Designing a minibinder against a clostridial ribonuclease P protein

Target, the ribonuclease P protein component from Clostridia: MKNALKREKDFNYVFNKGKRVGCRTLTMVYAKSNELKVGFCVSKKHGKAVKRNYVKRVLRSAFHEYSKTLGDYYIAFIPKIRDTYCLKEISKDMQYLFSKENLFK

Starting binder, 78 residues: QYDEDDIVIAYLAYIAEMLDSGEIDEDKAISMLKEALRNYKNAKDWEEIIKELGLSEKQQRLMIKLLKKAIKELKKEQ

The two are predicted to dock like this:
């Protein structure tokens, strides 16, 4: 994924300097930057490998709906622990967080 | 409302992954742990969180060792 938040320095910047907000399905940490990058923090607490890959795909699909409309931020999403992860619900929660924090261009 | 434990879980898992890949060394990991401890003061039971990350026994012991060293270094700075 070309918008991936992968560099250790960038990840540390977000986690140490970023603003923390949450809603029903997601915790989001974000900081202003010179480009848009996103990370999806899915751990073994979310399930086995197949489940984790599914959760990551849902998060990527939801984020993609907004990526061209967002400003320059480093963003990390941490999904809450749930039995199921619905694209529609996640997308709605992402839009809520982006609107609340004024992240749209 | 966000949960600091969720964020600490994510960051500790990231540090462990970076150590395993060799992208960071132990000194860098200690520095990252120190900064996280300063920023997430309301997260509790960091050692228990590490035990729940699903790491190998060897990696779990390393992470706990580094955490304790980071805590000790922070106390000296006060």
């Amino acid at each position: 994924m070309k918008n991936a938040l992968k560099r250790e320095k960038d990840f540390n910047y977000v986690f140490n300097k970023g603003k923390r907000v949450g809603c029903r399905t997601l915790t989001m940490v974000y900081a202003k930057s010179n480009e848009l990058k996103v990370g999806f923090c899915v751990s073994k607490k979310h399930g086995k490998a197949v489940k984790r890959n599914y959760v990551k795909r849902v998060l990527r699909s939801a984020f993609h709906e907004y990526s061209k409309t967002l400003g320059d931020y480093y963003i990390a999403f941490i999904p809450k622990i749930r039995d199921t992860y619905c694209l529609k619900e996640i997308s709605k929660d992402m839009q809520y967080l982006f609107s609340k924090e004024n992240l749209f261009k | 409302q966000y949960d600091e434990d969720d964020i600490v879980i994510a960051y500790l898992a990231y540090i462990a992954e970076m150590l395993d890949s060799g992208e960071i060394d132990e000194d860098k990991a200690i520095s990252m742990l120190k900064e996280a401890l300063r920023n997430y003061k309301n997260a509790k039971d960091w050692e228990e969180i590490i035990k729940e990350l699903g790491l190998s026994e060897k990696q779990q012991r390393l992470m706990i060792k580094l955490l304790k060293k980071a805590i000790k270094e922070l106390k000296k700075e006060q």

The site combined a hydrophobic patch (target F11, F15, V29, C41 and I78) with a polar rim (target E8, N12, N16, R20, K44 and K45). The binder's first helix lay across the patch, its second ran past target E8, N12 and N16, and its third reached target K45. All structures and binding outcomes here were computational estimates, and none was measured.

1. D6Y with Y14L was predicted to be very harmful. In helix 1, binder D6 had grazed target T27, I78 and K80, while Y14 had rested against target E8 and F11 and hydrogen-bonded to the E8 backbone. The mutant could not be placed reliably, and neither substitution could be blamed alone.

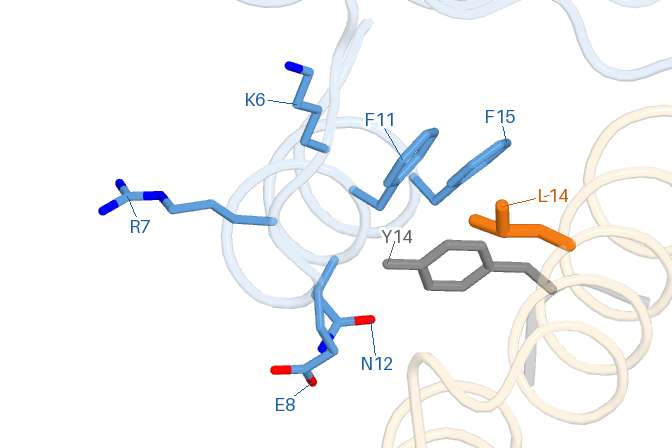
Y14L near target E8, F11, N12 and F15, with the old side chain gray, the new one orange and target residues blue. In every panel, a dashed line is a polar contact in that particular model; a bond that most other predictions lack is treated as absent in the text.

2. The L53V mutant was predicted to bind worse. In helix 3, leucine had brushed target K44, and valine brushed target S43 and K45 as well. Elsewhere, binder Y11 lost its packing against target N12, while binder E4 and M18 gained contacts. These mixed changes offered no clear explanation.

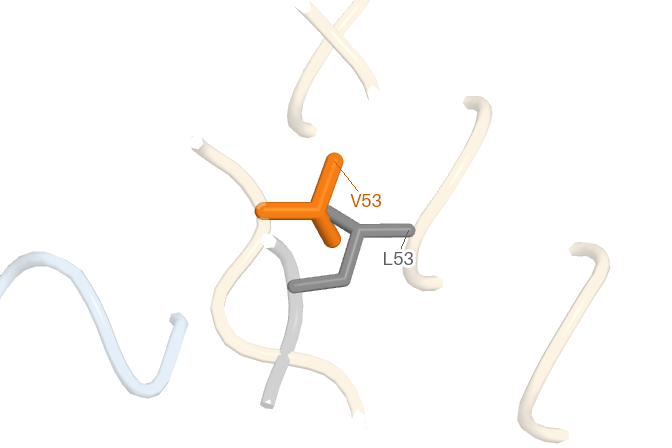
L53V, with no target residue near enough to draw.

3. Q1H together with E35Y was predicted to be strongly deleterious. Binder Q1 had made a backbone-to-backbone hydrogen bond with target G22, and E35 in helix 2 had leaned on target N16. No dependable binding mode emerged, leaving the cause open.

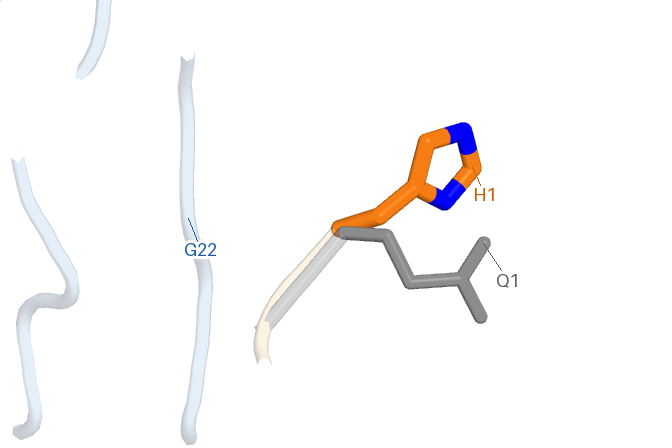
Q1H beside target G22.

4. D6W was predicted to bind far worse. The aspartate had only skimmed target T27, I78 and K80, and the mutant's placement was uncertain. A bulky ring may have fitted poorly there, and it also removed a negative charge near target K80.

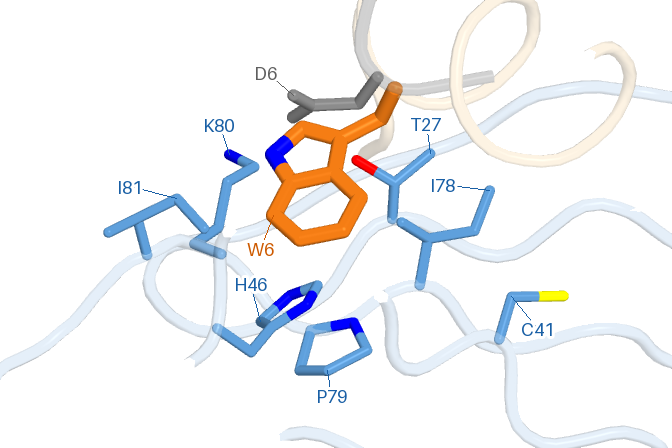
D6W laid onto the earlier design's pose, near target T27, C41, I78 and K80.

5. For E23Y, the prediction was much worse binding. This binder loop residue had made no lasting contact with the target, and the mutant had no trustworthy pose, so the contacts did not explain the loss.

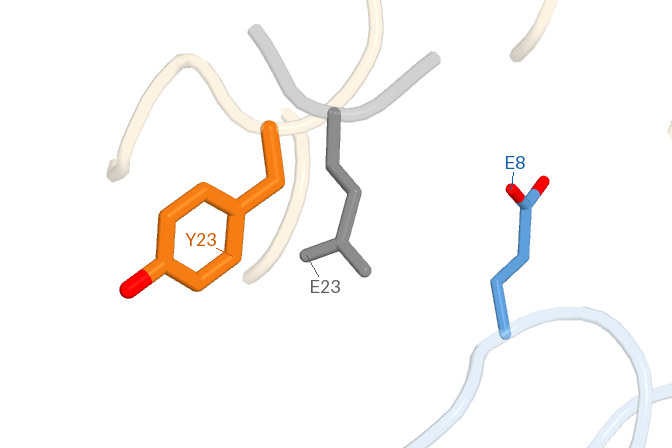
E23Y with target E8.

6. N39Q was predicted to be harmful. From helix 2, binder N39 had hydrogen-bonded to both the backbone and the side chain of target N16. Glutamine's extra methylene may have carried the amide out of register, although the modelled complex was too uncertain to show this.

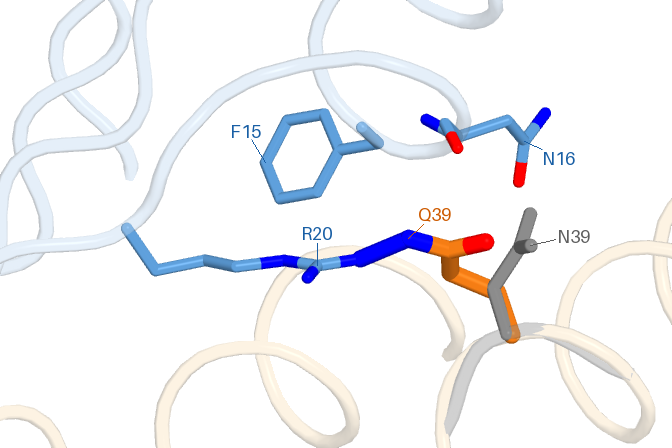
N39Q near target F15, N16 and R20.

7. E17R was predicted to be beneficial, and this mutant replaced the starting design as the parent. Neither side chain at this helix 1 position touched the target steadily, and binder Y11 lost its hydrogen bond to target N16. The contacts did not account for the gain.

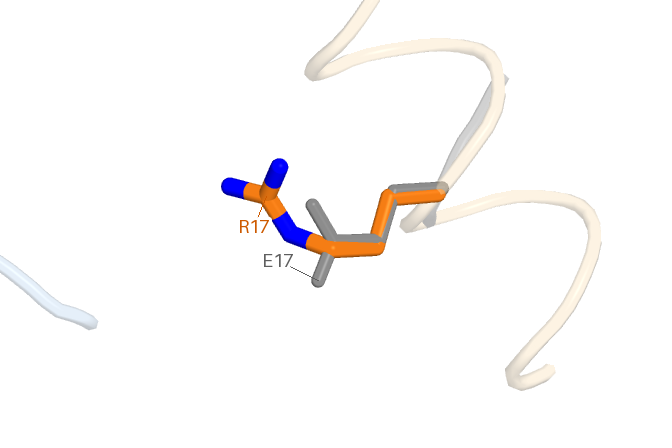
E17R, with no target residue close enough to show.

8. Combining I7F and Y11D was predicted to be very harmful. Both sat in helix 1, where I7 had nestled among target F15, R20, T27, V29 and I78, and Y11 had covered target F11, N12 and F15 while hydrogen-bonding to N12. The mutant found no convincing pose. Crowding by phenylalanine or a charge beside the hydrophobic patch could each have been responsible.

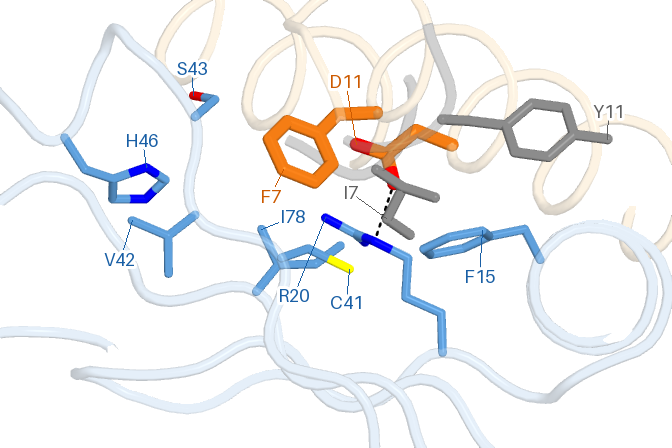
I7F and Y11D with target F15, R20, C41 and I78.

9. The Y11H and Y40W mutant was predicted to bind much worse. Binder H11 kept only target F15, giving up F11 and N12. In the loop after helix 2, W40 still lay against target R20 but lacked tyrosine's hydrogen bonds to R20 and the F15 backbone. These losses probably outweighed a new bond from binder Y14 to the target K6 backbone.

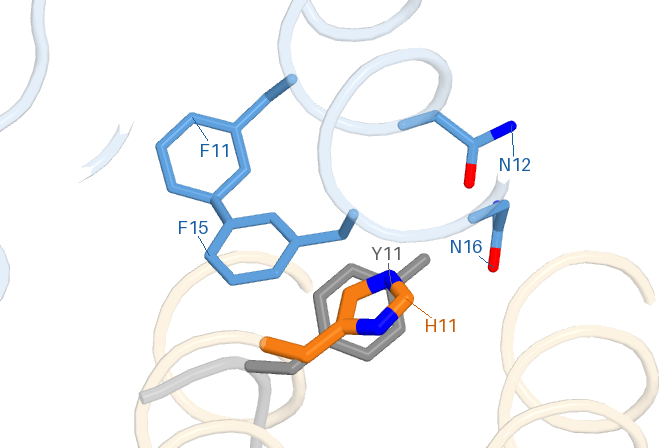
Y11H among target F11, N12, F15 and N16.

10. M32I was predicted to be helpful and joined E17R in the parent. In helix 2, methionine had touched target N12, whereas isoleucine touched both E8 and N12. Binder Y11 also packed against and hydrogen-bonded to target N16, and binder E4 gained a salt bridge to target R20. The stiffer, branched side chain may have seated the helices more snugly.

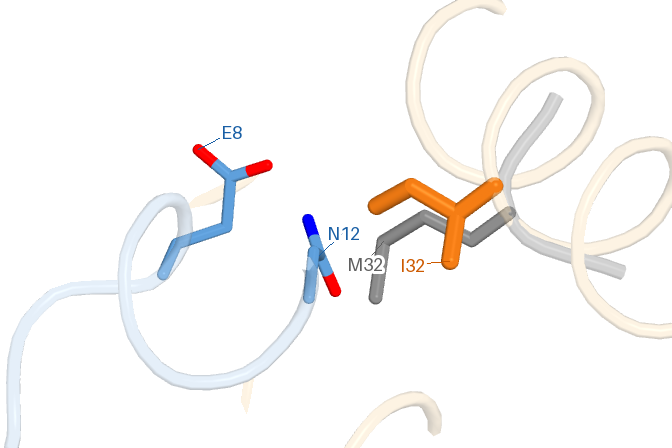
M32I beside target E8 and N12.

11. Q1N was predicted to be neutral and was not kept. The binder's first residue retained its backbone hydrogen bond to target K80 and added one to the target G22 backbone. Both used the binder's main chain, which may be why shortening the side chain mattered little.

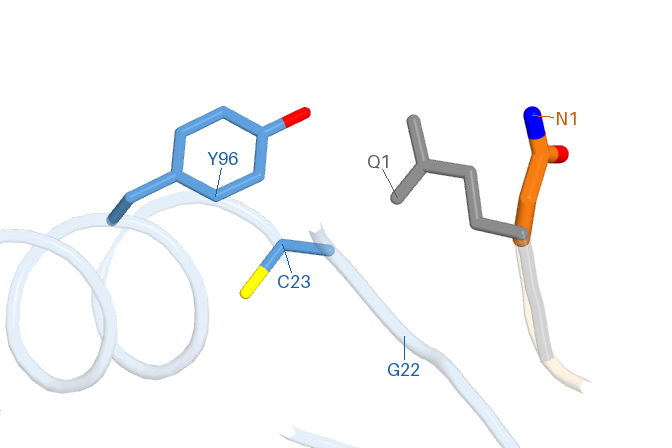
Q1N near target G22, C23 and Y96.

12. Y2Q with Y11N was predicted to be strongly deleterious. In the N-terminal loop, binder Y2 had lain against target R20, V21 and T27, while binder Y11 had contacted target N12, F15 and N16, hydrogen-bonding to both asparagines. The mutant could not be positioned with confidence. Amides probably could not replace the rings' packing surface, though the two effects were not separated.

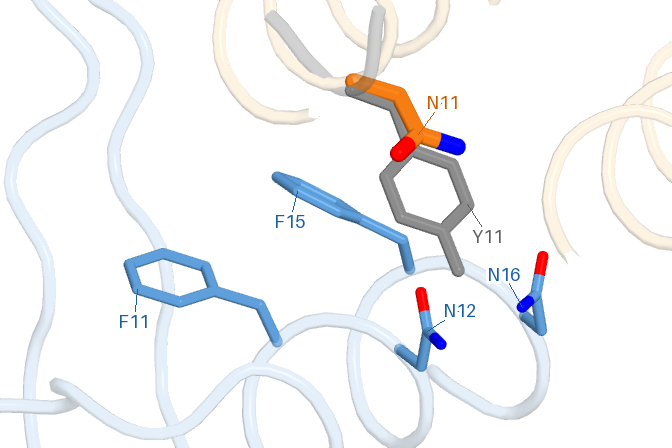
Y11N with target F11, N12, F15 and N16.

13. E4D was predicted to bind far worse. Either acid at the start of helix 1 formed a salt bridge to target R20. However, binder I7 lost contact with target I78, while binder N39 gained a bond to the target N16 backbone. The shorter acid may have tugged the helix away from the patch to reach its partner.

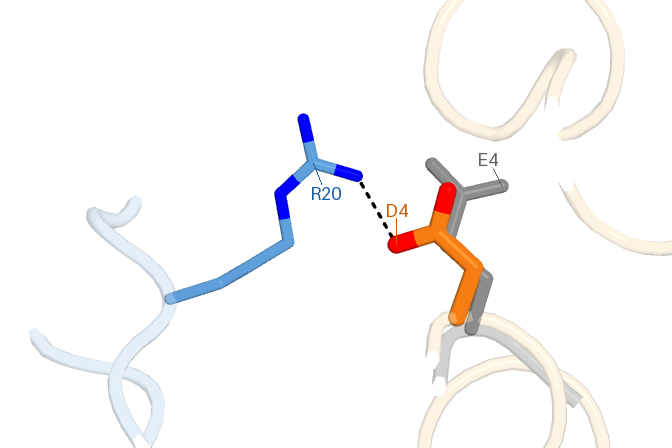
E4D beside target R20.

14. I7V was predicted to be harmless, and the parent stayed unchanged. Valine held target F15, V29 and I78 but no longer reached R20 or T27. Several polar contacts rearranged, and the bridge from binder E4 to target R20 disappeared. Keeping the hydrophobic contacts apparently sufficed.

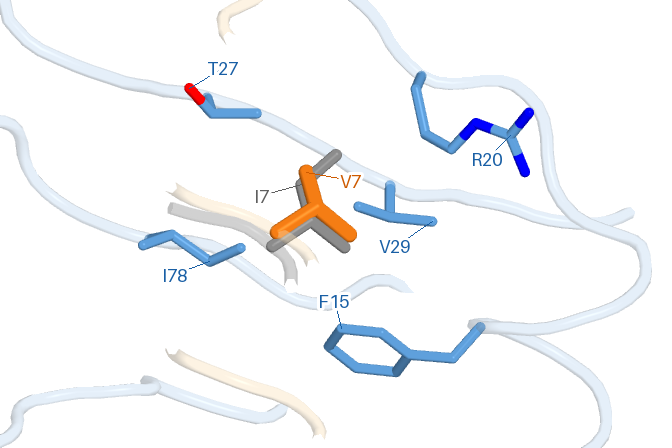
I7V among target F15, R20, T27, V29 and I78.

15. Y14F together with N39S was predicted to bind better, and both entered the parent. Binder Y14 had by then packed only against target F11, with no hydrogen bond, whereas F14 met both E8 and F11. Binder S39 reproduced the asparagine's packing and hydrogen bond with target N16 and its backbone bond to target R20. The added packing may have helped, but neither substitution was tested alone.

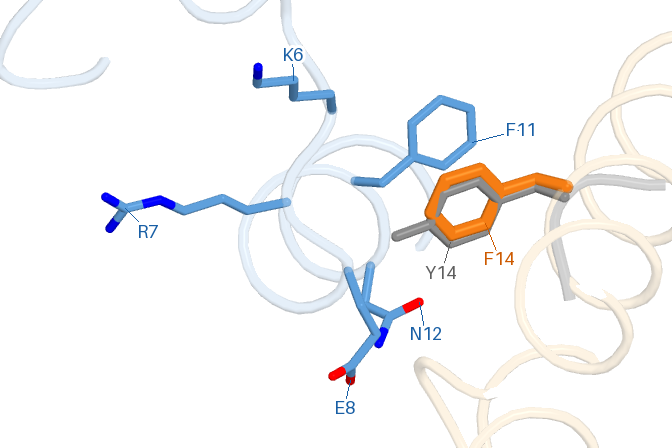
Y14F near target K6, R7, E8, F11 and N12.

16. Y2E was predicted to be very harmful. Tyrosine had rested on target R20 and V21, but glutamate made no steady contact despite the nearby arginine. Binder Q1 lost its bond to target K80 and binder I7 lost target I78, although binder D3 gained a salt bridge to K80. The ring probably helped anchor this end of the binder.

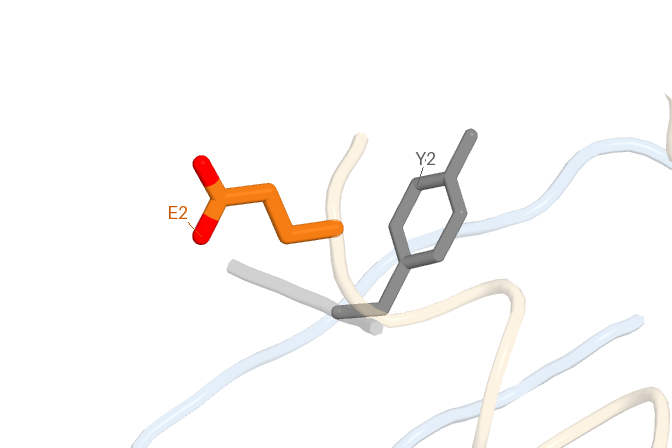
Y2E, with the old binder laid onto the new pose and no target residue close enough to draw.

17. With D6E, binding was predicted to stay about the same, so the parent kept D6. Glutamate turned glancing contacts into a hydrogen bond with target T27 and packing against K80. Binder Y2 also reached target T27, while binder M18 left target E8. The longer acid seemed to fit without a net benefit.

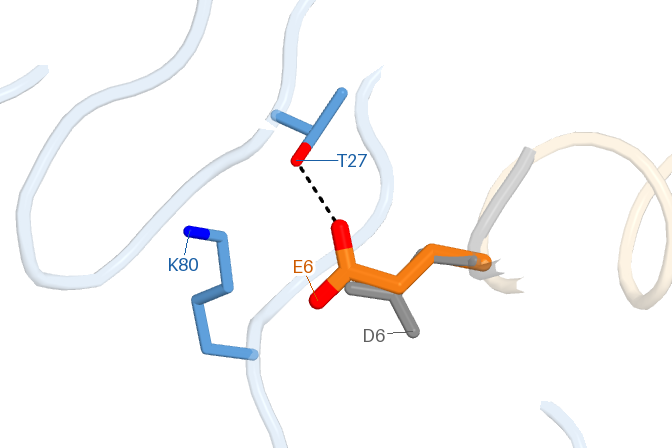
D6E beside target T27 and K80.

18. A13D was predicted to be neutral and was not carried forward. In helix 1, alanine had made no steady contact, and aspartate only grazed target V42 and S43, suggesting a peripheral position with room for a charge. Binder E4 lost its salt bridge to target R20 at no apparent cost.

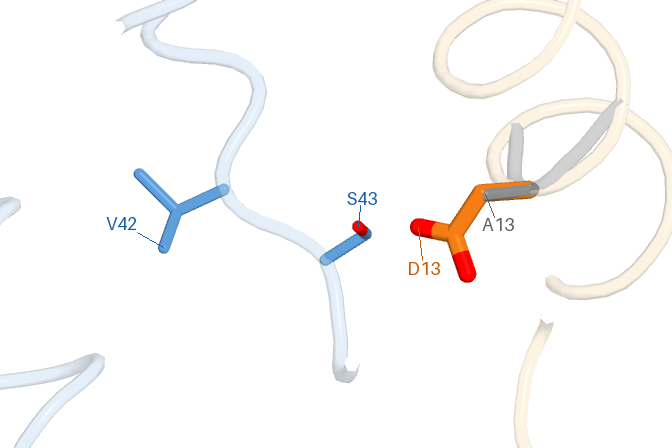
A13D near target V42 and S43.

The best design overall came from mutant 15 and carried Y14F, E17R, M32I and N39S. It was predicted to bind far better than the starting design, with a confidently modelled interface.

Final binder: QYDEDDIVIAYLAFIARMLDSGEIDEDKAISILKEALRSYKNAKDWEEIIKELGLSEKQQRLMIKLLKKAIKELKKEQ

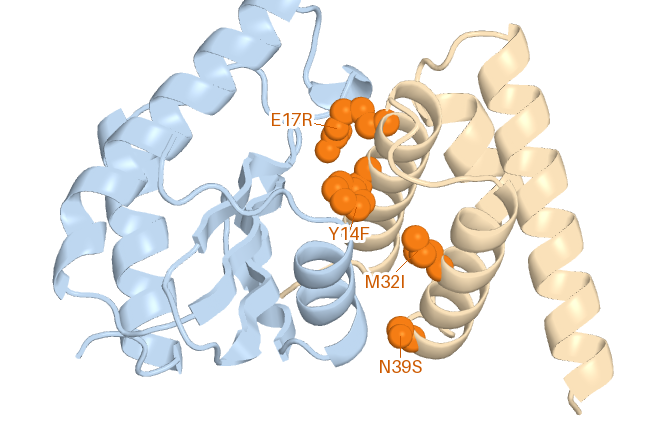
The whole final complex, with the target pale blue, the binder pale orange and the side chains changed from the start as orange spheres.

The predictions favored a binder that laid a hydrophobic helix face over target F11, F15, V29 and I78. That face used isoleucine or valine at position 7, alanine at 10 (never varied), tyrosine at 11 and an aromatic ring at 14. Binder Y11 suited the site by combining ring packing with hydrogen bonds to target N12 and N16. Every mutant lacking it was predicted to bind much worse, though each carried a second substitution.

Around that core, the predictions favored binder Y2 against target R20 and V21, glutamate over aspartate at 4, and isoleucine at 32 against target E8 and N12. A short polar side chain at 39, serine or asparagine, suited target N16, and the retained binder Y40 met target F15 and R20. Arginine was preferred to glutamate at 17 for no visible reason. The things to avoid were bulky aromatics in place of the acid at 6, tyrosine at 23, glutamate at 2, glutamine at 39 and valine at 53. Extra polar contacts alone did not reliably improve predicted binding, and both mutants whose poses separated binder I7 from target I78 were predicted to bind far worse.